Designing a minibinder against sarcosine oxidase subunit gamma

The target, bacterial sarcosine oxidase subunit gamma: MTVDLREIALPRQVDLRVDPIAPAATRIGELLGTPLPVVPNTGSEAVLWLGPDEWLVFGASEDQLRTALGDTPGSVVDVSANRVVYELSGPDARDVLEQGCAIDLHPRAFGPGRCAQTMLARANVILHQVDAAPTYRLLVRPSFAGYLTSWLRDAMSAAG

The starting binder, 63 residues long: SREEYEEYIEEYVKKAFAKYLEEGYEMEIEFDYENGYEGSVYVLVYFYDKDGNQFNWSSYIYR

The predicted pose of the binder on its target:
């Protein structure tokens, strides 16, 4: 059995809403060092797509994003307290997730750079595959953190 | 009514993802009222095309 589960800290979590074709969206991409993703279910360590005009940003602060947004309609909200972050990694990590994930995790459907808001067992999560090792990040509301970690450790035992 | 509410949400989603529906994606939508707290419903939407490409979108929608 080769799978590891750990809690990690991200620098911040900021919910961003903006029209993706507005000049502000380009400025924000420049601020982040990568364009805001516009293909559904894509992301990077700096930013995740959450919807047609919504992203979860890790690579910039609320103040930086508000400055880049300027007068453009939209919103910037620091949501760092809204989700705890877990990292599940190792050759068996996909098998663990597949015991309860609501979406297809087969590599043809979900690989590095993919992210999704979905269910894992009874928990709503943001799932992001960071690399091909594979490494997954799970963002979950604090009230579900205990449930999710218990479920994951049970699933890790079964995969072994 | 719940039926009217779900039709409203479905129309909102169809409009937001119209470009993909025009490209031939089929849409499946689910409403989860058990996980919708604070007067919300958790909406899960799945998109598949004939070639097996897929993506999804989920959100809490407040009434």

The site combines a nonpolar patch, formed by target Pro40, Trp49 and Pro52, with a stretch running from target Gln117 through Met119 to Asn124. The binder covers the patch with Phe17 and Tyr20 from its helix and Phe55 and Trp57 from its third strand. That strand also hydrogen bonds to target Asn41 and Gln117, while binder Tyr42, on the second strand, lies against target Met119 and Asn124.

Every structure and outcome here is a computed prediction, and no binding has been measured. Each trial modifies the current lead, the best design so far, and its substitutions are kept only if it ranks better.

1. What does Y20E+L44V+Q54N do to the starting design? It ranks far worse. Binder Tyr20 originally rests on target Pro40, binder Leu44 grazes target Met119, and binder Gln54 meets target Ala109 and Arg114. The variant cannot be placed reliably, so its contacts are unknown, although trading a ring for a charge beside proline is a plausible cost.

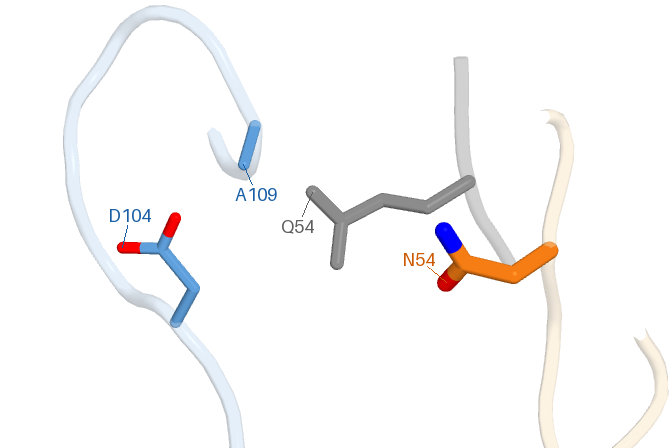
Q54N near target Asp104 and Ala109, with the old side chain gray, the new one orange and target residues blue. Dashes in these pictures mark polar contacts in a single prediction; the description keeps to bonds found in a majority of the models.

2. How does I9A+A16L+Y60D fare? It ranks better and becomes the current lead. On the helix, binder Leu16 packs against target Pro52, which alanine hardly reaches. In a loop, binder Asp60 exchanges tyrosine's hydrogen bond to target Asn124 for a salt bridge with target Arg141. Binder position 9 has no lasting contact either way. Elsewhere, binder Asp32 and Leu44 settle on target Met119 and binder Asn35 bonds to the backbone of target Arg122, while the bond to target Arg114 goes. Added nonpolar contact and charge pairing may both help, but neither is isolated.

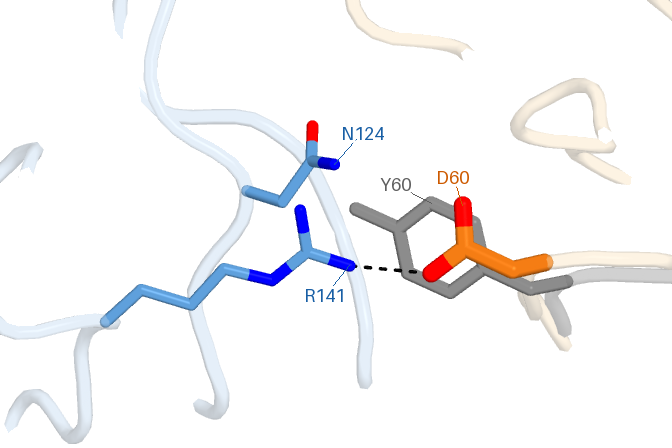
Y60D with target Asn124 and Arg141.

3. What follows from Y42W+W57Y+S58G, all on strands? The design ranks worse. Binder Trp42 keeps target Asn124 but loses Met119. Binder Tyr57 lies against target Leu50 and Gly51, giving up tryptophan's packing on target Trp49 and its bond to the Leu50 backbone. Binder Gly58 holds target Gln117 by its backbone alone. The lost aromatic packing may be the cost.

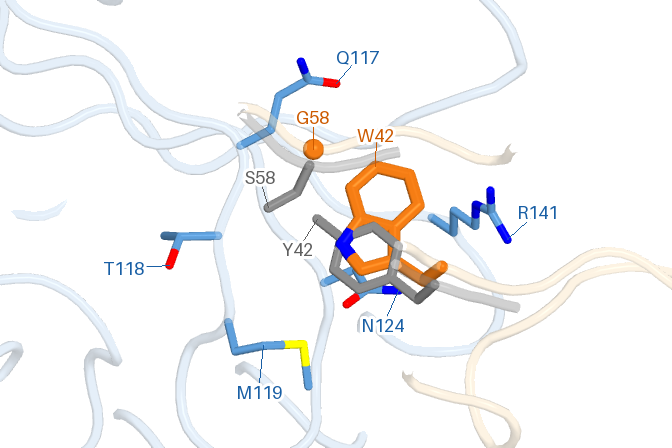
Y42W+S58G with target Gln117, Met119 and Asn124.

4. Where does N35Y+Y42T land? It ranks worse than the current lead. In the binder's loop, Tyr35 loses asparagine's bond to the target Arg122 backbone, and binder Thr42 no longer holds target Met119 or Asn124. Neither finds a steady new partner, and threonine is probably too short to stand in for the ring.

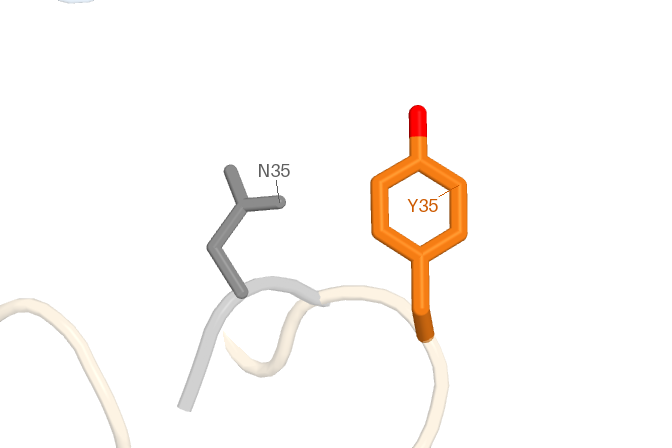
N35Y, with the old binder laid onto the new pose and no target residue close enough to draw.

5. What about Y42N+N56H+W57M? This ranks far worse, and the prediction settles on no dependable arrangement. In the current lead, binder Asn56 hydrogen bonds to target Asn41 and the Gln117 backbone, while binder Tyr42 and Trp57 cover target Met119 and Trp49 respectively. Replacing that amide and both rings together may remove too much support.

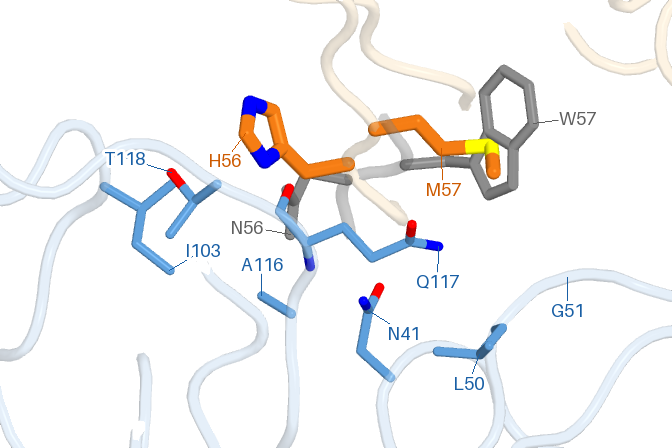
N56H+W57M with target Asn41, Leu50 and Gln117.

6. How does L16M+F55Y compare? It ranks far worse. Binder Met16 still meets target Pro52, and binder Tyr55 extends from target Pro40 to Val39 and Asn41. Across the site, however, binder Asp32 and Leu44 leave target Met119, and the bond to target Arg122 disappears. Gains at one end may come from a shift that loosens the other.

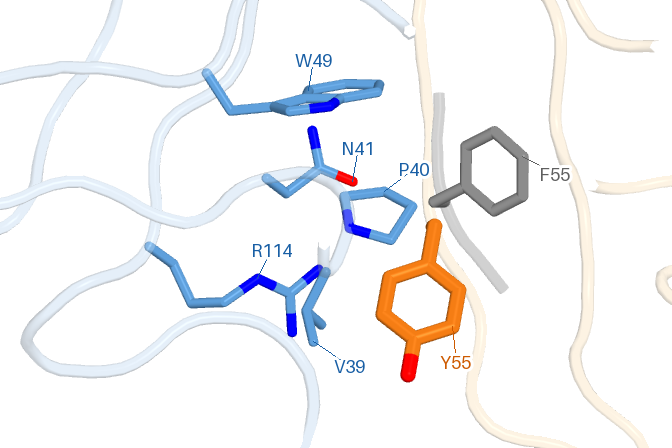
F55Y with target Val39, Pro40 and Asn41.

7. What happens with K19E+Y46F? The variant ranks worse. Binder position 19, on the helix, has no stable target contact with either charge, and binder position 46, on the second strand, only brushes target Ala102 and Ile103 with or without its hydroxyl. The contacts do not explain this result.

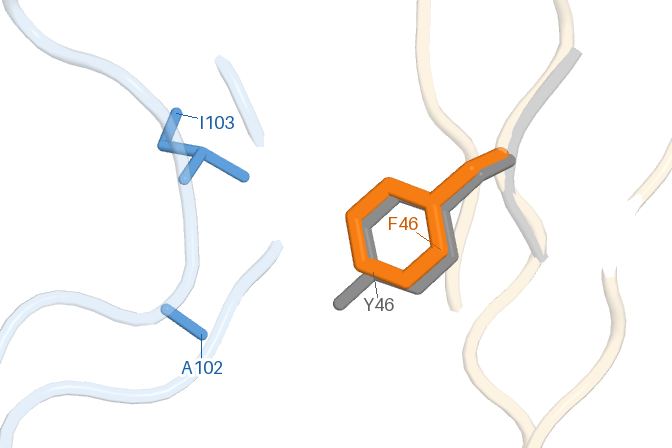
Y46F with target Ala102 and Ile103.

8. And Y42F+N56R? The pair ranks far worse. Binder Phe42 retains target Asn124 but not Met119. Binder Arg56 keeps its backbone bond to target Asn41 and reaches Ile103, yet loses asparagine's side-chain bonds to target Asn41 and Gln117. Binder Asp32 and Leu44 also come off target Met119, so uncovering that nonpolar side chain may contribute.

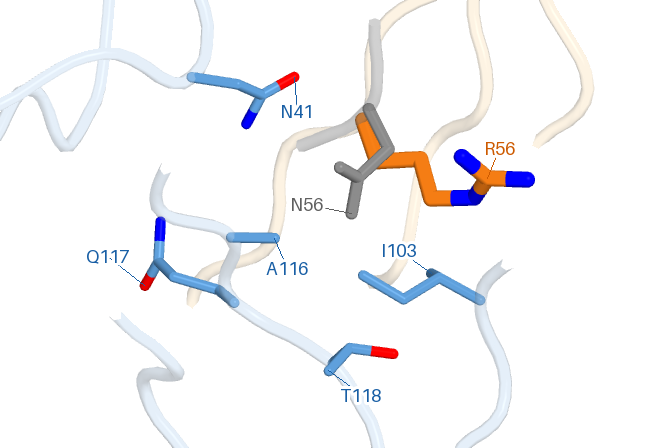
N56R with target Asn41, Ile103 and Gln117.

9. What comes of L16F+E34D+Y42N? It ranks far worse. Binder Phe16 adds target Asp53 to the Pro52 contact, while binder Asp34 loses the loop's faint touch on target Arg122. Small, polar Asn42 on the binder barely reaches target Asn124 and abandons Met119. A larger side chain on the helix apparently cannot make up for packing lost on the strands.

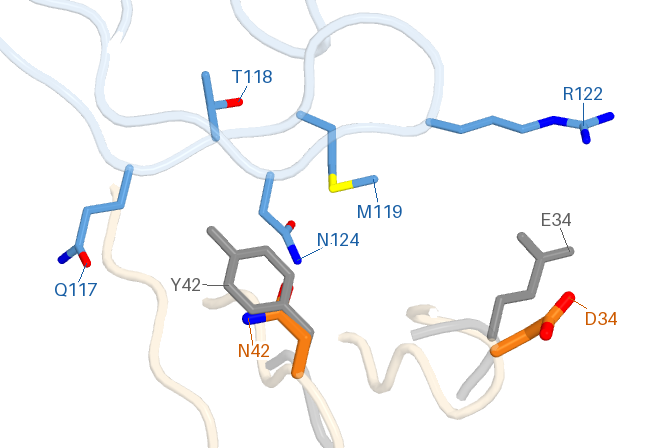
Y42N+E34D with target Met119, Arg122 and Asn124.

10. Where does L16P+Y42W place? It ranks far worse. Binder Pro16 still touches target Pro52, and binder Trp42 adds target Gln117 and Thr118 to Met119 and Asn124, although the loop's bond to target Arg122 goes. Proline lacks the backbone hydrogen a helix needs, so strain in the binder is one possible cause.

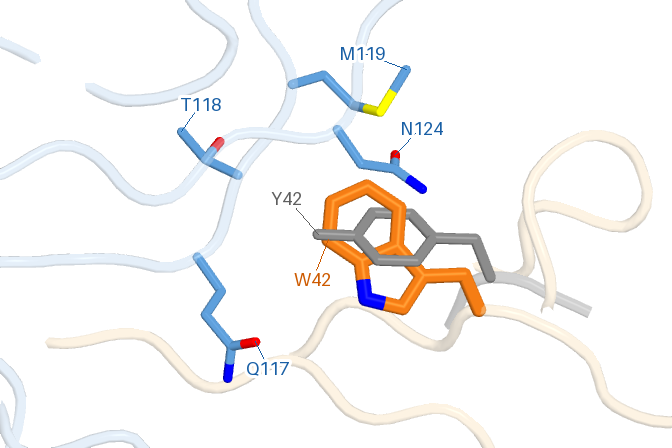
Y42W with target Gln117, Thr118, Met119 and Asn124.

11. What is the effect of D32L+S58H? The design ranks far worse. On the first strand, binder Leu32 only skims target Met119, where aspartate packs. Binder His58 lies across target Gln117, Thr118 and Met119 but makes none of serine's hydrogen bonds to Gln117. Its bulk probably holds the binder's strand away from the target's.

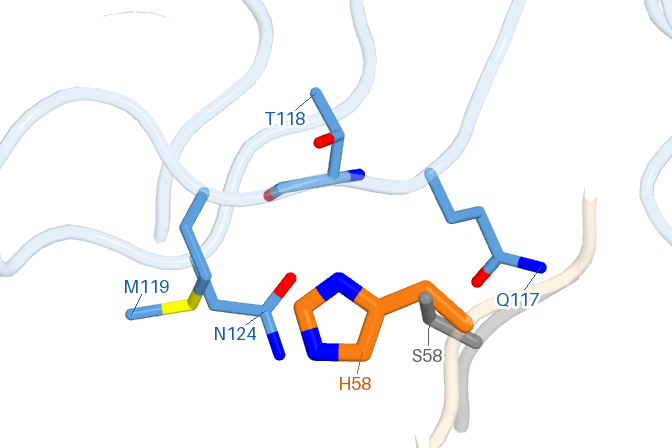
S58H with target Gln117, Thr118 and Met119.

12. How does F17L+F55L+N56T turn out? It ranks far worse, with no trustworthy placement on the target. In the current lead, binder Phe17 covers target Trp49 and Pro52, binder Phe55 covers target Pro40, and binder Asn56 links target Asn41 and Gln117. Flat rings pack well against proline and tryptophan, and leucine may be a poor substitute, though the threonine could also matter.

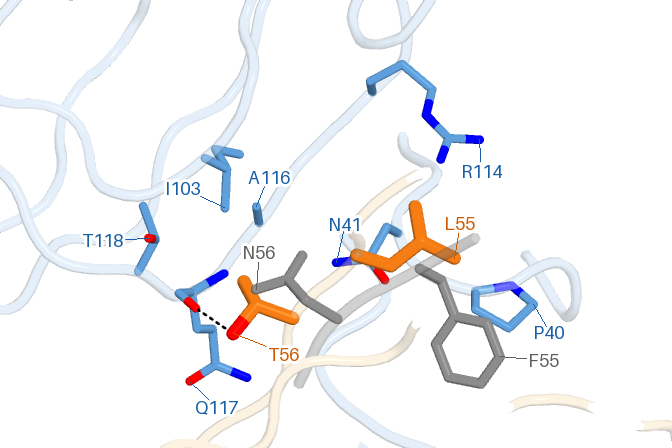
N56T+F55L with target Pro40, Asn41 and Gln117.

13. What happens with N35V+S58G? This ranks better and is carried forward as the current lead. Binder Val35 trades asparagine's hydrogen bond for nonpolar packing on target Met119 and Phe144, and neighboring binder Gly36 now bonds backbone to backbone with target Arg122. Binder Gly58 gives up serine's side-chain contacts with target Gln117 and pairs backbone to backbone with it. Binder Tyr42 and Leu44 gain target Thr118, although binder Asn56 loses its side-chain bonds and binder Asp32 leaves target Met119. The strands seem to fit more closely, but S58G also appears in trial 3, which ranks worse, so its value may depend on its companions.

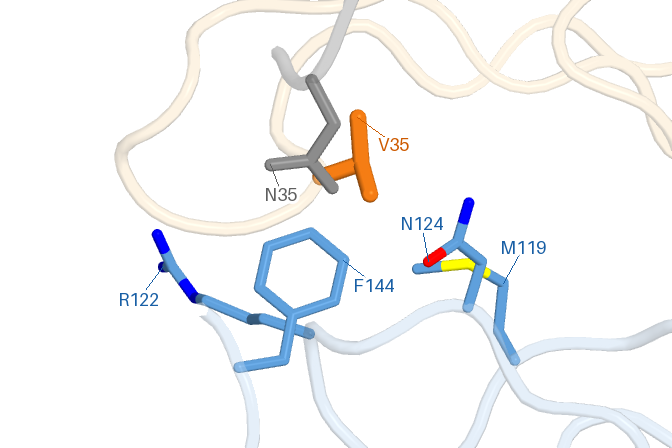
N35V with target Met119, Arg122 and Phe144.

14. What does F17Y+Y37A+Y42H do? It ranks far worse, and its position on the target is uncertain. Beforehand, binder Phe17 sits on target Trp49 and Pro52, binder Tyr37 grazes target Ser143 from a loop, and binder Tyr42 spans target Thr118, Met119 and Asn124. More polar rings may suit these packing sites poorly.

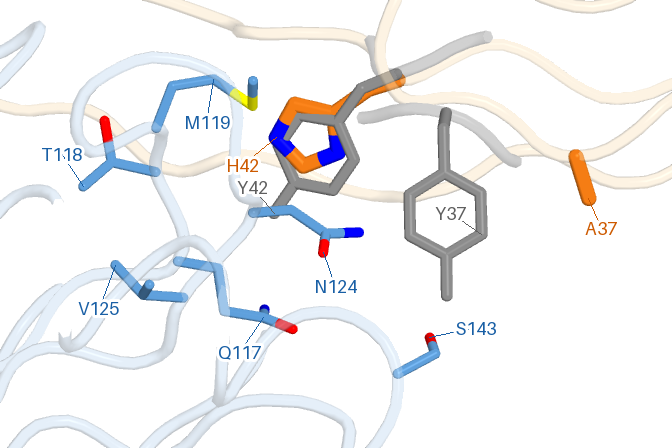
Y42H+Y37A, with the variant laid onto the earlier design's pose, near target Met119, Asn124 and Ser143.

15. How about S40A+Y42W? The result ranks worse. Binder position 40, in a loop, has no persistent contact before or after. Binder Trp42 keeps target Met119, swaps Thr118 for Gln117 and adds a hydrogen bond to Asn124, but binder Gly36 loses its bond to target Arg122. Each design with tryptophan here ranks below its parent, suggesting a poorer fit, though the substitution is never made alone.

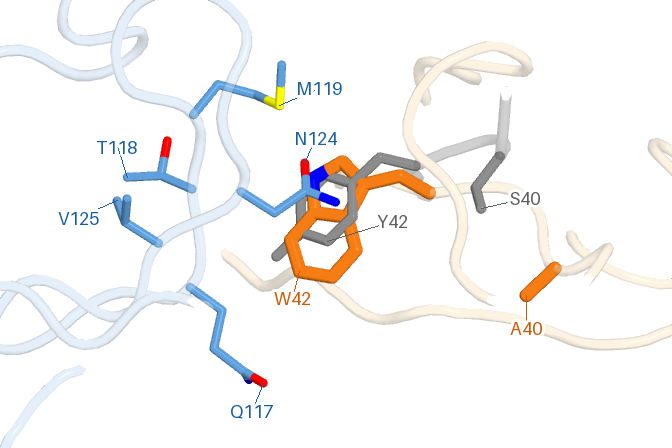
Y42W+S40A with target Gln117, Met119 and Asn124.

16. Where does V35W+L44W+F55N fall? It ranks far worse. Binder Trp35 leaves target Met119 and Phe144 and scarcely meets Asn124. Binder Trp44 still covers target Thr118 and Met119, and binder Asn55 keeps target Pro40 while bonding to Arg114. Binder Tyr20 gains contacts, but binder Phe17 loses target Trp49 and binder Gly36 loses target Arg122. The added bulk may push the binder out of its earlier fit.

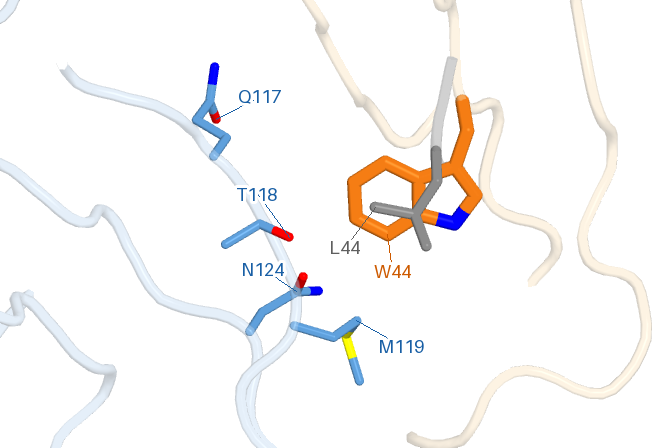
L44W with target Thr118 and Met119.

17. What comes of F17Y+G36A? The pair ranks far worse and yields no reliable complex. A hydroxyl on binder residue 17 may disturb its packing against target Trp49 and Pro52, or a methyl on binder residue 36 may hinder the loop shape that bonds to target Arg122. The trial cannot separate these possibilities.

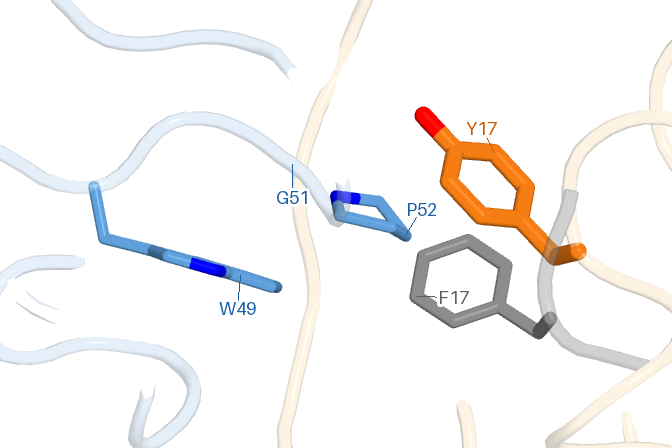
F17Y with target Trp49, Gly51 and Pro52.

18. How does E34D+V35D+N56S fare? It ranks far worse. Binder Ser56 preserves the backbone bond to target Asn41, but neither loop aspartate holds a steady contact. Valine's packing on target Met119 and Phe144 is gone, as are the bond to target Arg122 and binder Leu44's packing. A charge is probably unwelcome against that nonpolar pair.

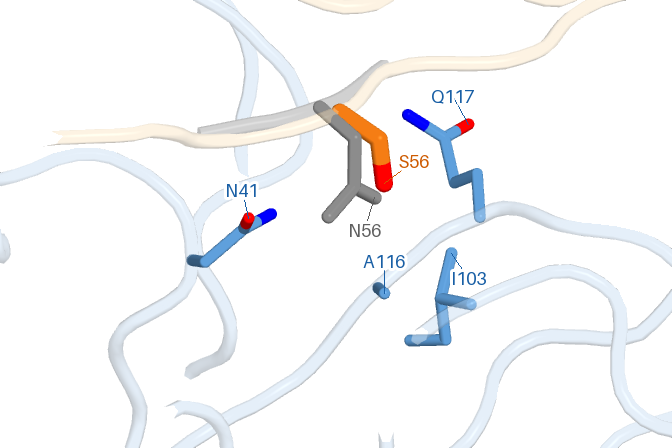
N56S with target Asn41, Ile103 and Gln117.

19. And what does E34K+F55L do? This ranks far worse. Binder Lys34 loses glutamate's light touch on target Arg122, perhaps through charge repulsion. Binder Leu55 keeps target Pro40 and adds Asn41, but binder Gly36 parts from target Arg122 and binder Leu44 from target Thr118 and Met119. Once again, gains around the target's prolines accompany losses across the site.

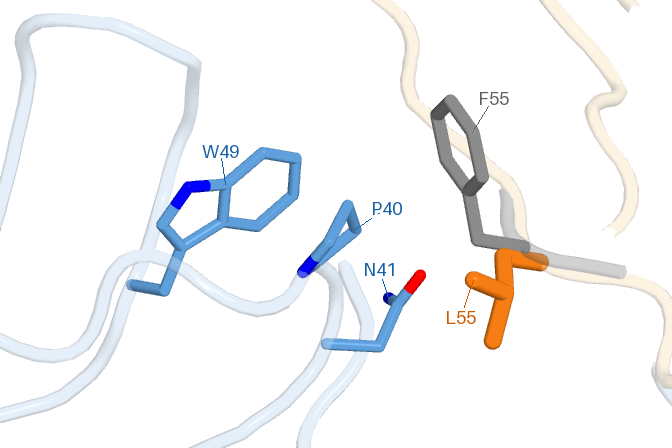
F55L with target Pro40, Asn41 and Trp49.

The best design overall comes from trial 13, carries I9A+A16L+N35V+S58G+Y60D, and ranks better than the start, with a confidently predicted interface.

Its sequence: SREEYEEYAEEYVKKLFAKYLEEGYEMEIEFDYEVGYEGSVYVLVYFYDKDGNQFNWGSDIYR

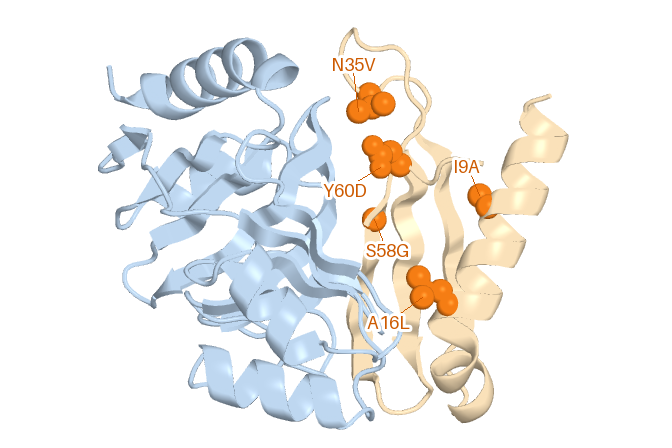
The whole final complex, with the target pale blue, the binder pale orange and the side chains that differ from the start as orange spheres.

So what does this target want? The predictions favor a binder that holds both ends of the site at once. At one end, binder Leu16 and the aromatic Phe17, Tyr20, Phe55 and Trp57 cover target Pro40, Trp49 and Pro52. At the other, compact nonpolar Val35 and Leu44 join Tyr42 on the binder to surround target Met119. Backbone hydrogen bonds tie binder Gly36, Asn56 and Gly58 to target Arg122, Asn41 and Gln117 respectively, and an acidic side chain at binder position 60 pairs with target Arg141.

Because substitutions always come in groups, individual preferences remain inferences. On the binder, the predictions disfavor bulk at 35 and 58, charge at 35, proline in the helix, and replacing Gly36, Asn56 or the interface rings. They also disfavor new contacts near the target's prolines when these come at the expense of target Met119 and Arg122.